Biochemist: This site on a bacterial DUF4065 domain-containing protein mixes acidic and basic side chains with aromatic and aliphatic ones. How can a nanobody cover the greasy parts without burying charges that would rather stay in water?

The target sequence is: MIISTTITQSLFYILKNTGTCDKLKLIKLLYLADKYHLIRYGRTILNDDYYAMEYGPVGTTVKDILSFDYPTNISKNEFEYLNKLIEKTGTYDYRAKNVDISLDMLSETDIEALDFIIKTFGDKESFELSEYTHKYPEWAQYEDLLKNGVTKRIHLRTEEFLSVLGDDDPIKMPDEHIDESRKILKSNTSYA

The starting nanobody is: QVQLVESGGGSAQPGGSLRLSCAVSGSGFIIYSMGWFRQAPGKQRELVARIKRARGTINYADSVKGRFTISRDNGWNTVYLQSNSLKPEDSAVYYCNVKAIIFDTLGGENYWGQGTQVTVSS

The predicted pose of the binder on its target:
Amino acid sequence: MIISTTITQSLFYILKNTGTCDKLKLIKLLYLADKYHLIRYGRTILNDDYYAMEYGPVGTTVKDILSFDYPTNISKNEFEYLNKLIEKTGTYDYRAKNVDISLDMLSETDIEALDFIIKTFGDKESFELSEYTHKYPEWAQYEDLLKNGVTKRIHLRTEEFLSVLGDDDPIKMPDEHIDESRKILKSNTSYA
Amino acid sequence: QVQLVESGGGSAQPGGSLRLSCAVSGSGFIIYSMGWFRQAPGKQRELVARIKRARGTINYADSVKGRFTISRDNGWNTVYLQSNSLKPEDSAVYYCNVKAIIFDTLGGENYWGQGTQVTVSS
């Protein structure tokens, strides 16, 4: 599984198109891109492991990559590839390096999702994105537990991202489309 | 880490005014909300006013509505409490509170100032 390469290319693509971003913003943009892609195509881009936390969903592999912490959080090869594409401009701020690389881990639909999220959410501040993600059912169902301090984090199953969204939500799809995406997701997770 | 420094406390006559300030410094966090709490001797700490960053939403305790105004600077480095029409029952230690998102953990933390005394003579 080359999850970290896909994540690093996705981060690079976002940073190249939005400029400098902080850690929280990148985590939220990639969550939204995965939600977009799952709803439309029945799979995530990143295949990350997600937790609901007080300030919204967090992909833990994305969090680890953004630490730049070799060897504690990421491997030598992951760190070297990450460093080739992305630089820290502060402890928690990131910028794309000026390099010419192939985005060979990103499909056309992955790029579609990233482009949509960049256009729709790329200008928002990290704390605005945190607040925005609180409205989604996969997080909102746990709000009381997270805000009252009963727990710091709750594991999110990928199928929980397949939710019926309000008419004004930019990533919504008709119920029958979401049902088809659910079938695709179930087929992939049940494969032996 | 987050550091909070309150100032502006002191003594006032009934009907008078005081302006409290709380300077926030440090790194590794994003401010989520800022506010003021107070605690009189023998009483529980109570919310006075809070301002949330995302939408600028302000909440006041009923006991201070119309008399106290919370504000902040454009950079969210300082929160203020303009305390007008002061009453003896406003006498308390006032604590600055900051709720922050911590970049390392991506969790929330509450930070408290050391407190500043406000005394309104009866």

Structural biologist: We can compare each mutant with its parent, the best design up to that point. All the structures and outcomes come from computation, and none has been checked by experiment. Numbering runs sequentially along each chain rather than following an antibody scheme.

Biochemist: What does R55K/K99Y do to the binder?

Structural biologist: R55 is in CDR2 and K99 in CDR3. The starting design has no reliable placement on the target, so their contacts are unknown. The mutant underperforms in silico. It cannot be placed reliably either, which leaves the loss unexplained.

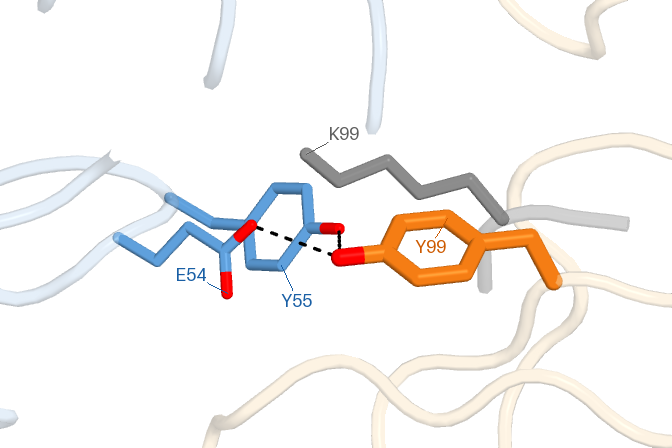
K99Y is shown with target E54 and Y55, with the old side chain gray, the new one orange and the target residues blue. Only one of the repeated predictions is pictured each time, with dashes for its possible hydrogen bonds; the text counts only contacts that most of the models share.

Biochemist: And F103I, in CDR3?

Structural biologist: A ring with no known partner becomes a smaller, branched side chain. This is predicted to weaken binding, and the pose is still too uncertain to say why.

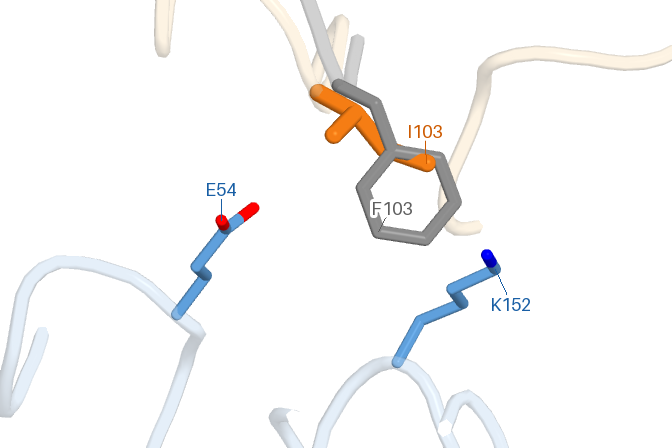
F103I is shown with target E54 and K152, with the old binder laid onto the new pose.

Biochemist: What about K52P/R53K?

Structural biologist: These CDR2 neighbors have no assignable contacts, and the modelled interaction gets weaker. Proline restricts the backbone, but with both changed and no dependable pose, neither mutation can be singled out.

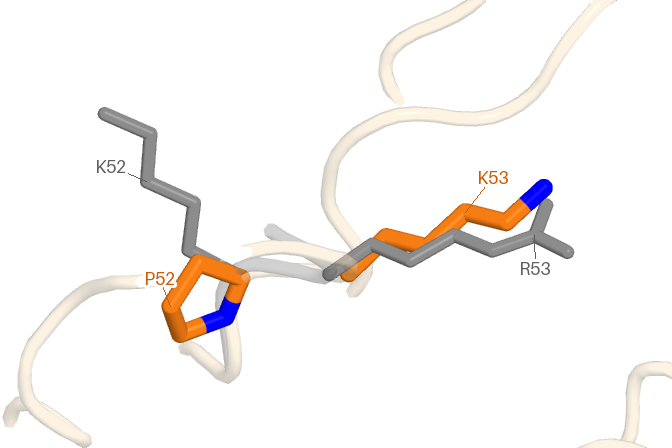
K52P/R53K is shown with the old binder laid onto the new pose and no target residue near enough to draw.

Biochemist: How does R53V/G107F fare?

Structural biologist: It removes a CDR2 charge and replaces a flexible CDR3 glycine with a ring, again at positions with unknown partners. The pair is predicted to be harmful. No clear binding mode emerges to suggest a cause.

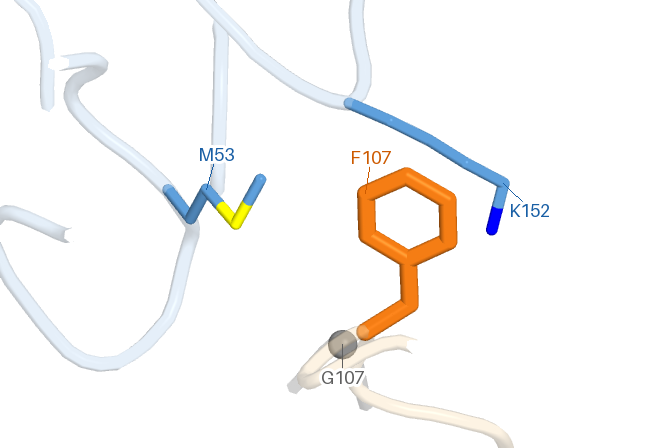
G107F is shown with target M53 and K152.

Biochemist: What happens with L106I?

Structural biologist: This moves the branch point of a CDR3 side chain whose surroundings are unresolved. The mutant underperforms in silico, and its orientation on the target remains doubtful.

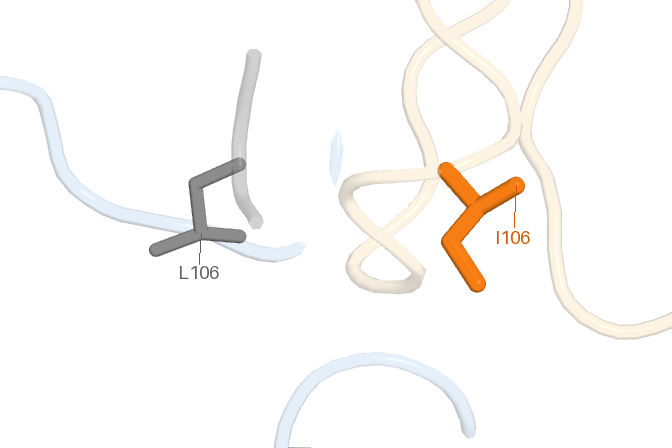
L106I is shown with the old binder laid onto the new pose and no target residue within drawing range.

Biochemist: And T105F/G108K?

Structural biologist: Two small CDR3 residues, neither with established contacts, give way to a ring and a positive charge. That is predicted to destabilize the complex, with no trustworthy geometry to interpret. The starting design remains the parent.

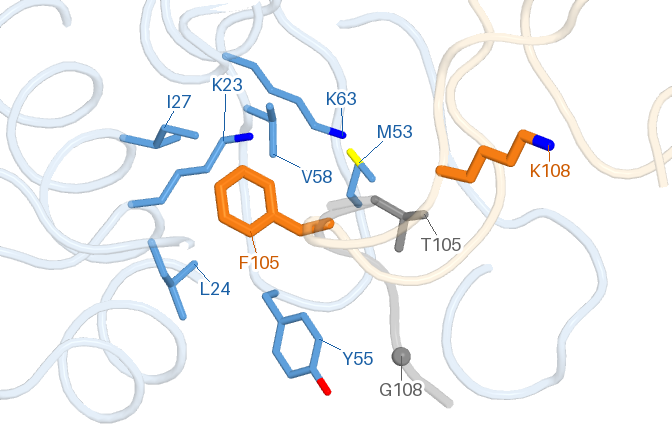
T105F/G108K is shown with target K23, L24, I27, M53, Y55, V58 and K63.

Biochemist: What does Y32D do in CDR1?

Structural biologist: It exchanges a tyrosine with no defined partner for a short acid. The modelled interaction gets much stronger, and the nanobody now takes a well-defined pose. Binder D32 lies against target Y55 and hydrogen-bonds to it. A carboxylate is a good acceptor for a tyrosine hydroxyl, and the short side chain may fit where a ring cannot. This mutant becomes the parent.

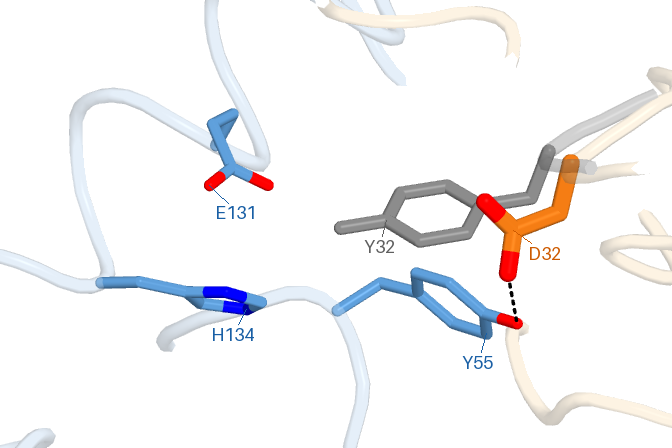
Y32D is shown with target Y55, E131 and H134.

Biochemist: What about R53F?

Structural biologist: In the new parent, R53 of CDR2 rests against target F127. The mutation is predicted to weaken binding greatly, and the defined pose is lost. Pairing two rings might seem attractive, but arginine's flexibility, reach or charge apparently supplies something that phenylalanine lacks.

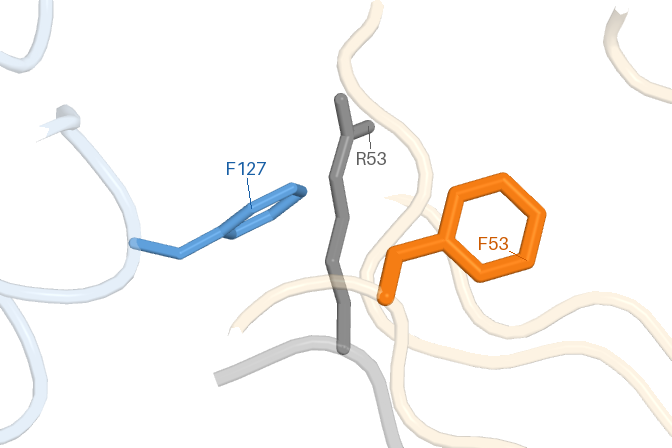
R53F is shown with target F127.

Biochemist: And D32F?

Structural biologist: That replaces the aspartate hydrogen-bonded to target Y55. The mutant underperforms by a wide margin in silico and can no longer be placed with confidence. Phenylalanine cannot make that side-chain bond, and since the original tyrosine also fares poorly, aromatic bulk seems ill-suited here.

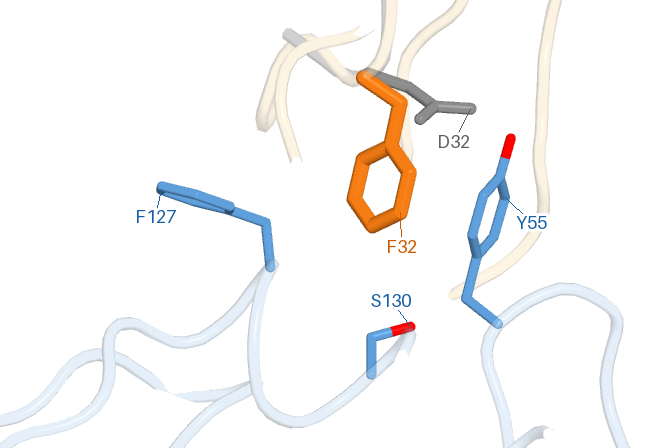
D32F is shown with target Y55, F127 and S130.

Biochemist: How about D32R/L106V?

Structural biologist: Binder D32 engages target Y55, while binder L106 nestles among target K23, I27, V58 and K63. The pair is predicted to be very harmful, and the pose again becomes uncertain. A long cation could disrupt the hydrogen bond, and valine could fall short of leucine's packing partners, but their effects cannot be separated. The parent still carries only Y32D.

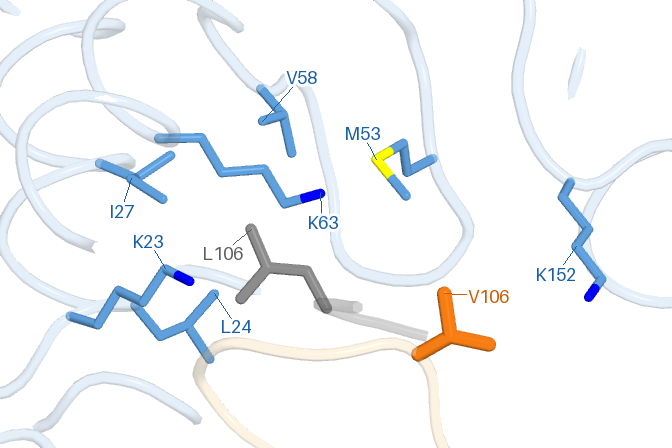
L106V is shown with target K23, L24, I27, M53, V58, K63 and K152, with the mutant laid onto the parent's pose.

Biochemist: What comes of I101M/G107E?

Structural biologist: In CDR3, I101 lies against target L24 and Y55, and G107 only grazes Y55. This mutant is predicted to strengthen binding and becomes the parent. M101 keeps isoleucine's partners and also reaches target F127, while E107 contacts target K152 and forms a salt bridge with it.

Elsewhere, binder D32 gains contact with target F127, binder K52 forms a salt bridge with target E131, and binder R53 meets target E125, although binder I30 leaves target L24. Methionine's flexible reach and the new charge pairing are both plausible contributors, but neither mutation is seen alone.

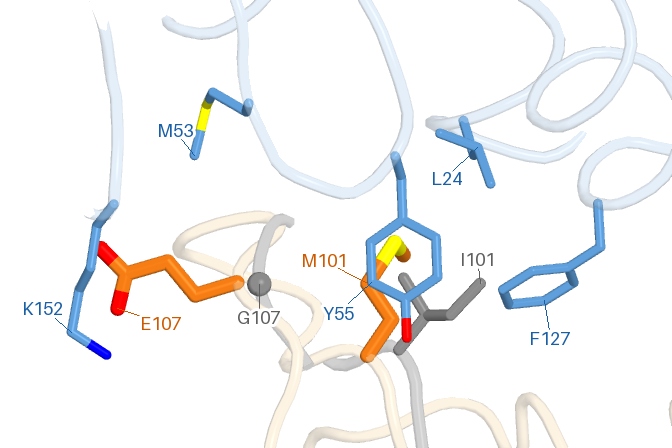
I101M/G107E is shown with target L24, M53, Y55, F127 and K152.

Biochemist: What about I31K/L106E?

Structural biologist: I31 of CDR1 just brushes target F127, and binder L106 sits against target K23, V58 and K63. The modelled interaction gets weaker. K31 remains at the margin, while E106 forms a salt bridge with target K23 and touches M53 and K63, but loses V58. The ion pair may not repay the cost of losing nonpolar packing and partly dehydrating a carboxylate, though I31K could also contribute.

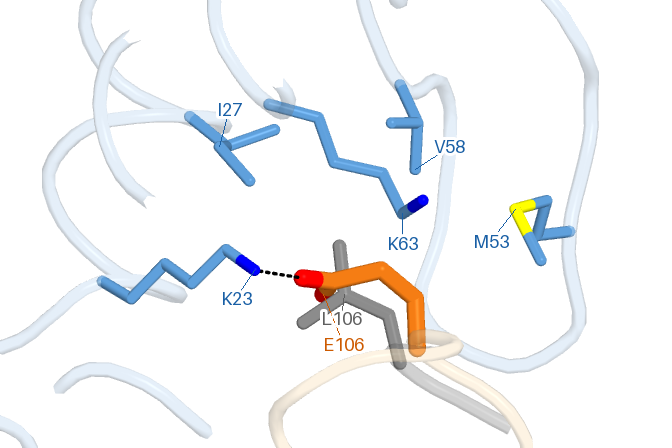
L106E is shown with target K23, I27, M53, V58 and K63.

Biochemist: And R55N/E109Y?

Structural biologist: Binder R55 leans on target E128 and forms salt bridges with E128 and E131, whereas E109 of CDR3 hardly meets target K152. The pair is predicted to be harmless, with no clear gain, so the parent stays. N55 has no persistent contact, and Y109 is as peripheral as the glutamate. Those salt bridges may be worth little overall, as is common when water competes, unless the tyrosine offsets their loss.

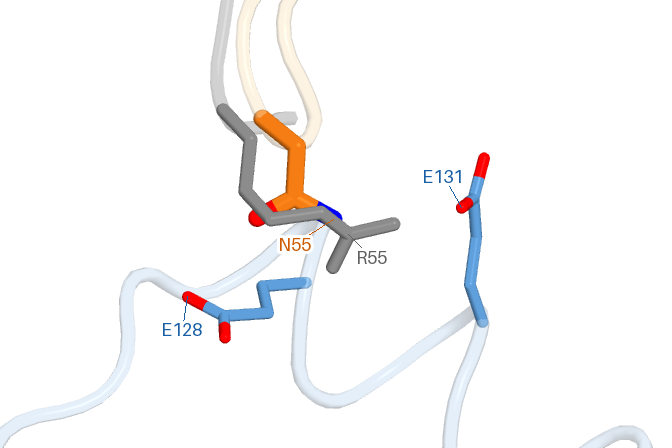
R55N is shown with target E128 and E131.

Biochemist: What does R55K do by itself?

Structural biologist: It keeps the positive charge of the arginine that pairs with target E128 and E131. Predicted binding is essentially unchanged, and the mutation is not carried forward. K55 still touches E128 but makes neither salt bridge, which is more direct evidence that they are dispensable in this parent.

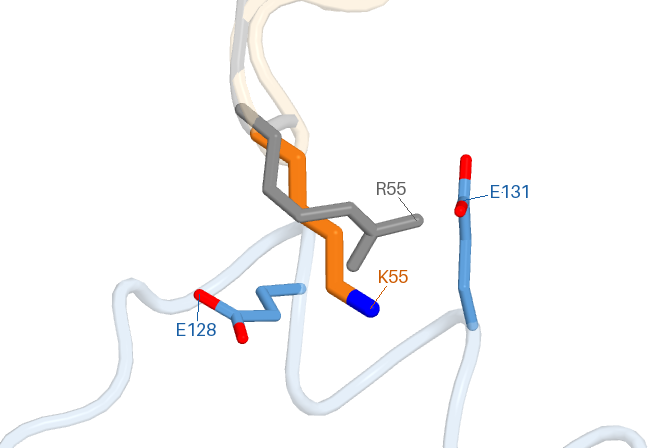
R55K is shown with target E128 and E131.

Biochemist: How does F29W fare?

Structural biologist: F29 of CDR1 has a backbone hydrogen bond to target Y92. The mutant performs about the same in silico, so phenylalanine stays. W29 only skims Y92, suggesting that neither that bond nor the exact ring size matters much.

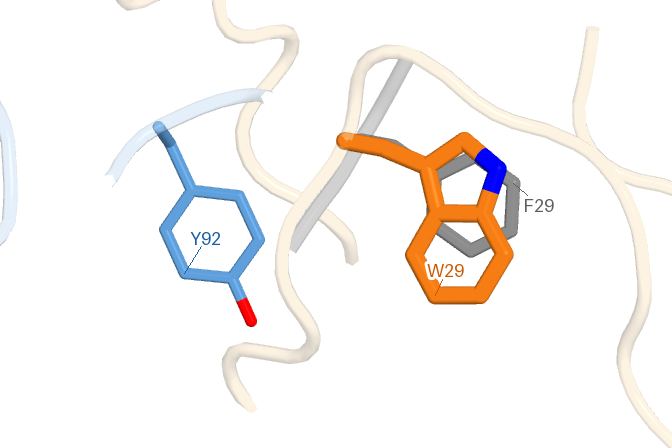
F29W is shown with target Y92.

Biochemist: What happens with K99Y/F103I?

Structural biologist: Binder K99 forms a salt bridge with target E54. Binder F103 lies against target K23 and Y92, with a backbone hydrogen bond to K23. The pair is predicted to stabilize the complex, and both mutations join the parent. Y99 rests on E54 and hydrogen-bonds to it, while I103 retains the backbone bond and the Y92 contact but gives up packing against K23. Binder I30 also gains contact with target D22, and binder D104 gains a backbone hydrogen bond to target K63.

Tyrosine offers surface as well as a polar group, and the smaller isoleucine may let CDR3 settle differently, but the credit belongs to the pair. Both mutations appear in mutants that underperform against the starting design, so their value probably depends on the surrounding sequence and pose.

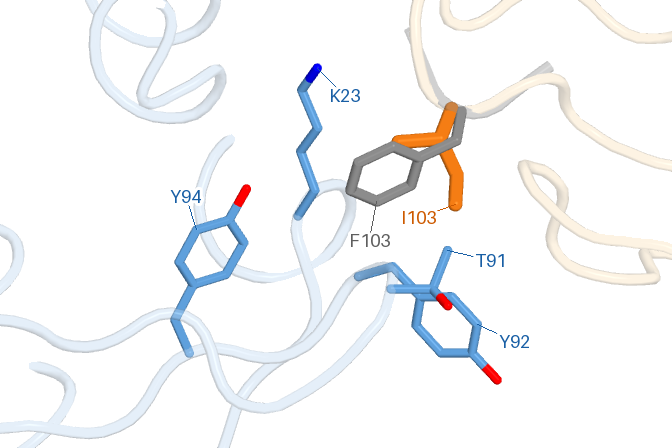
F103I is shown with target K23, T91, Y92 and Y94.

Biochemist: And R55Q/E109I?

Structural biologist: Binder R55 still pairs with target E128 and E131, and binder E109 has no lasting contact. This mutant underperforms in silico and is set aside. Q55 touches E128 without the salt bridges, and I109 finds no steady partner. Since other mutants shed those bridges without penalty, the contacts alone do not explain this result. The isoleucine or the changed parent may matter.

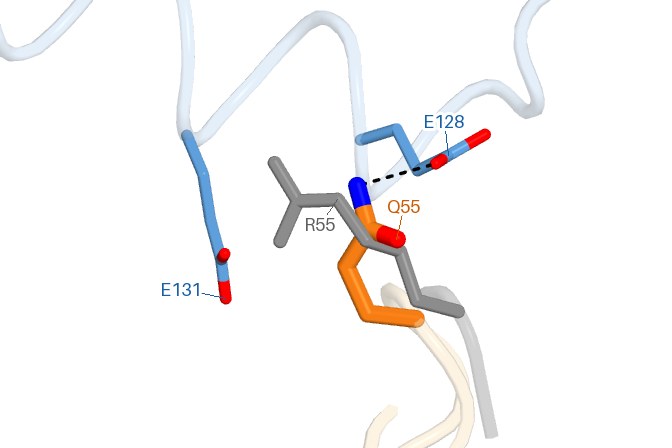
R55Q is shown with target E128 and E131.

Biochemist: What about I30M?

Structural biologist: I30 of CDR1 sits against target D22, Y92 and F127. The mutation is predicted to be helpful and is kept. M30 touches the same residues, so no new partner accounts for the gain. Its unbranched, flexible chain and polarizable sulfur may simply fit the aromatic rings better.

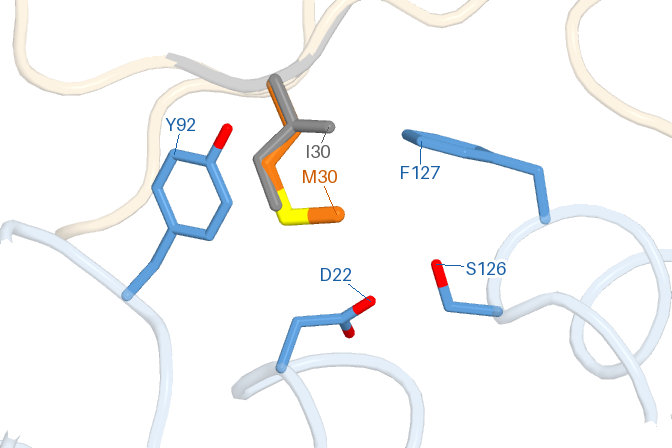
I30M is shown with target D22, Y92, S126 and F127.

Biochemist: Where does that leave the design?

Structural biologist: The best overall is I30M/Y32D/K99Y/I101M/F103I/G107E, which far outperforms the starting nanobody in silico and has a confidently predicted interface.

Its sequence is: QVQLVESGGGSAQPGGSLRLSCAVSGSGFMIDSMGWFRQAPGKQRELVARIKRARGTINYADSVKGRFTISRDNGWNTVYLQSNSLKPEDSAVYYCNVYAMIIDTLEGENYWGQGTQVTVSS

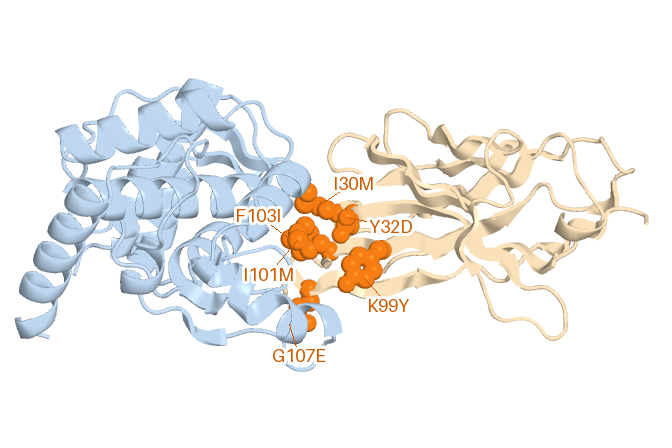
The whole final complex is shown with the target pale blue, the binder pale orange and the side chains that differ from the start as orange spheres.

Biochemist: So what does this target want from a binder?

Structural biologist: Most clearly, the predictions favor a short hydrogen-bond acceptor, aspartate, at binder position 32, facing target Y55. Nearby they favor flexible nonpolar side chains: M30 against target D22, Y92 and F127, and M101 against target L24, Y55 and F127. CDR2 also covers F127 with R53 and A54, while its K52 pairs with target E131.

Along CDR3, they favor Y99 at target E54, I103 at target Y92, E107 beside target K152, and leucine retained at 106 against target I27, V58 and the neighboring lysines. The support for positions 99, 101, 103, 106 and 107 comes from paired mutations, and E107 keeps its contact but not its salt bridge in the final model. Backbone hydrogen bonds link binder residues 103, 104 and 108 to target K23, K63 and E54, respectively.

The predictions argue against aromatic rings at binder position 32 and phenylalanine at 53, and less conclusively against arginine at 32 and valine or glutamate at 106. Positions 29 and 55 tolerate some substitution. A salt bridge alone is a poor reason to choose a residue here, since the models appear to favor well-fitted packing supported by hydrogen bonds.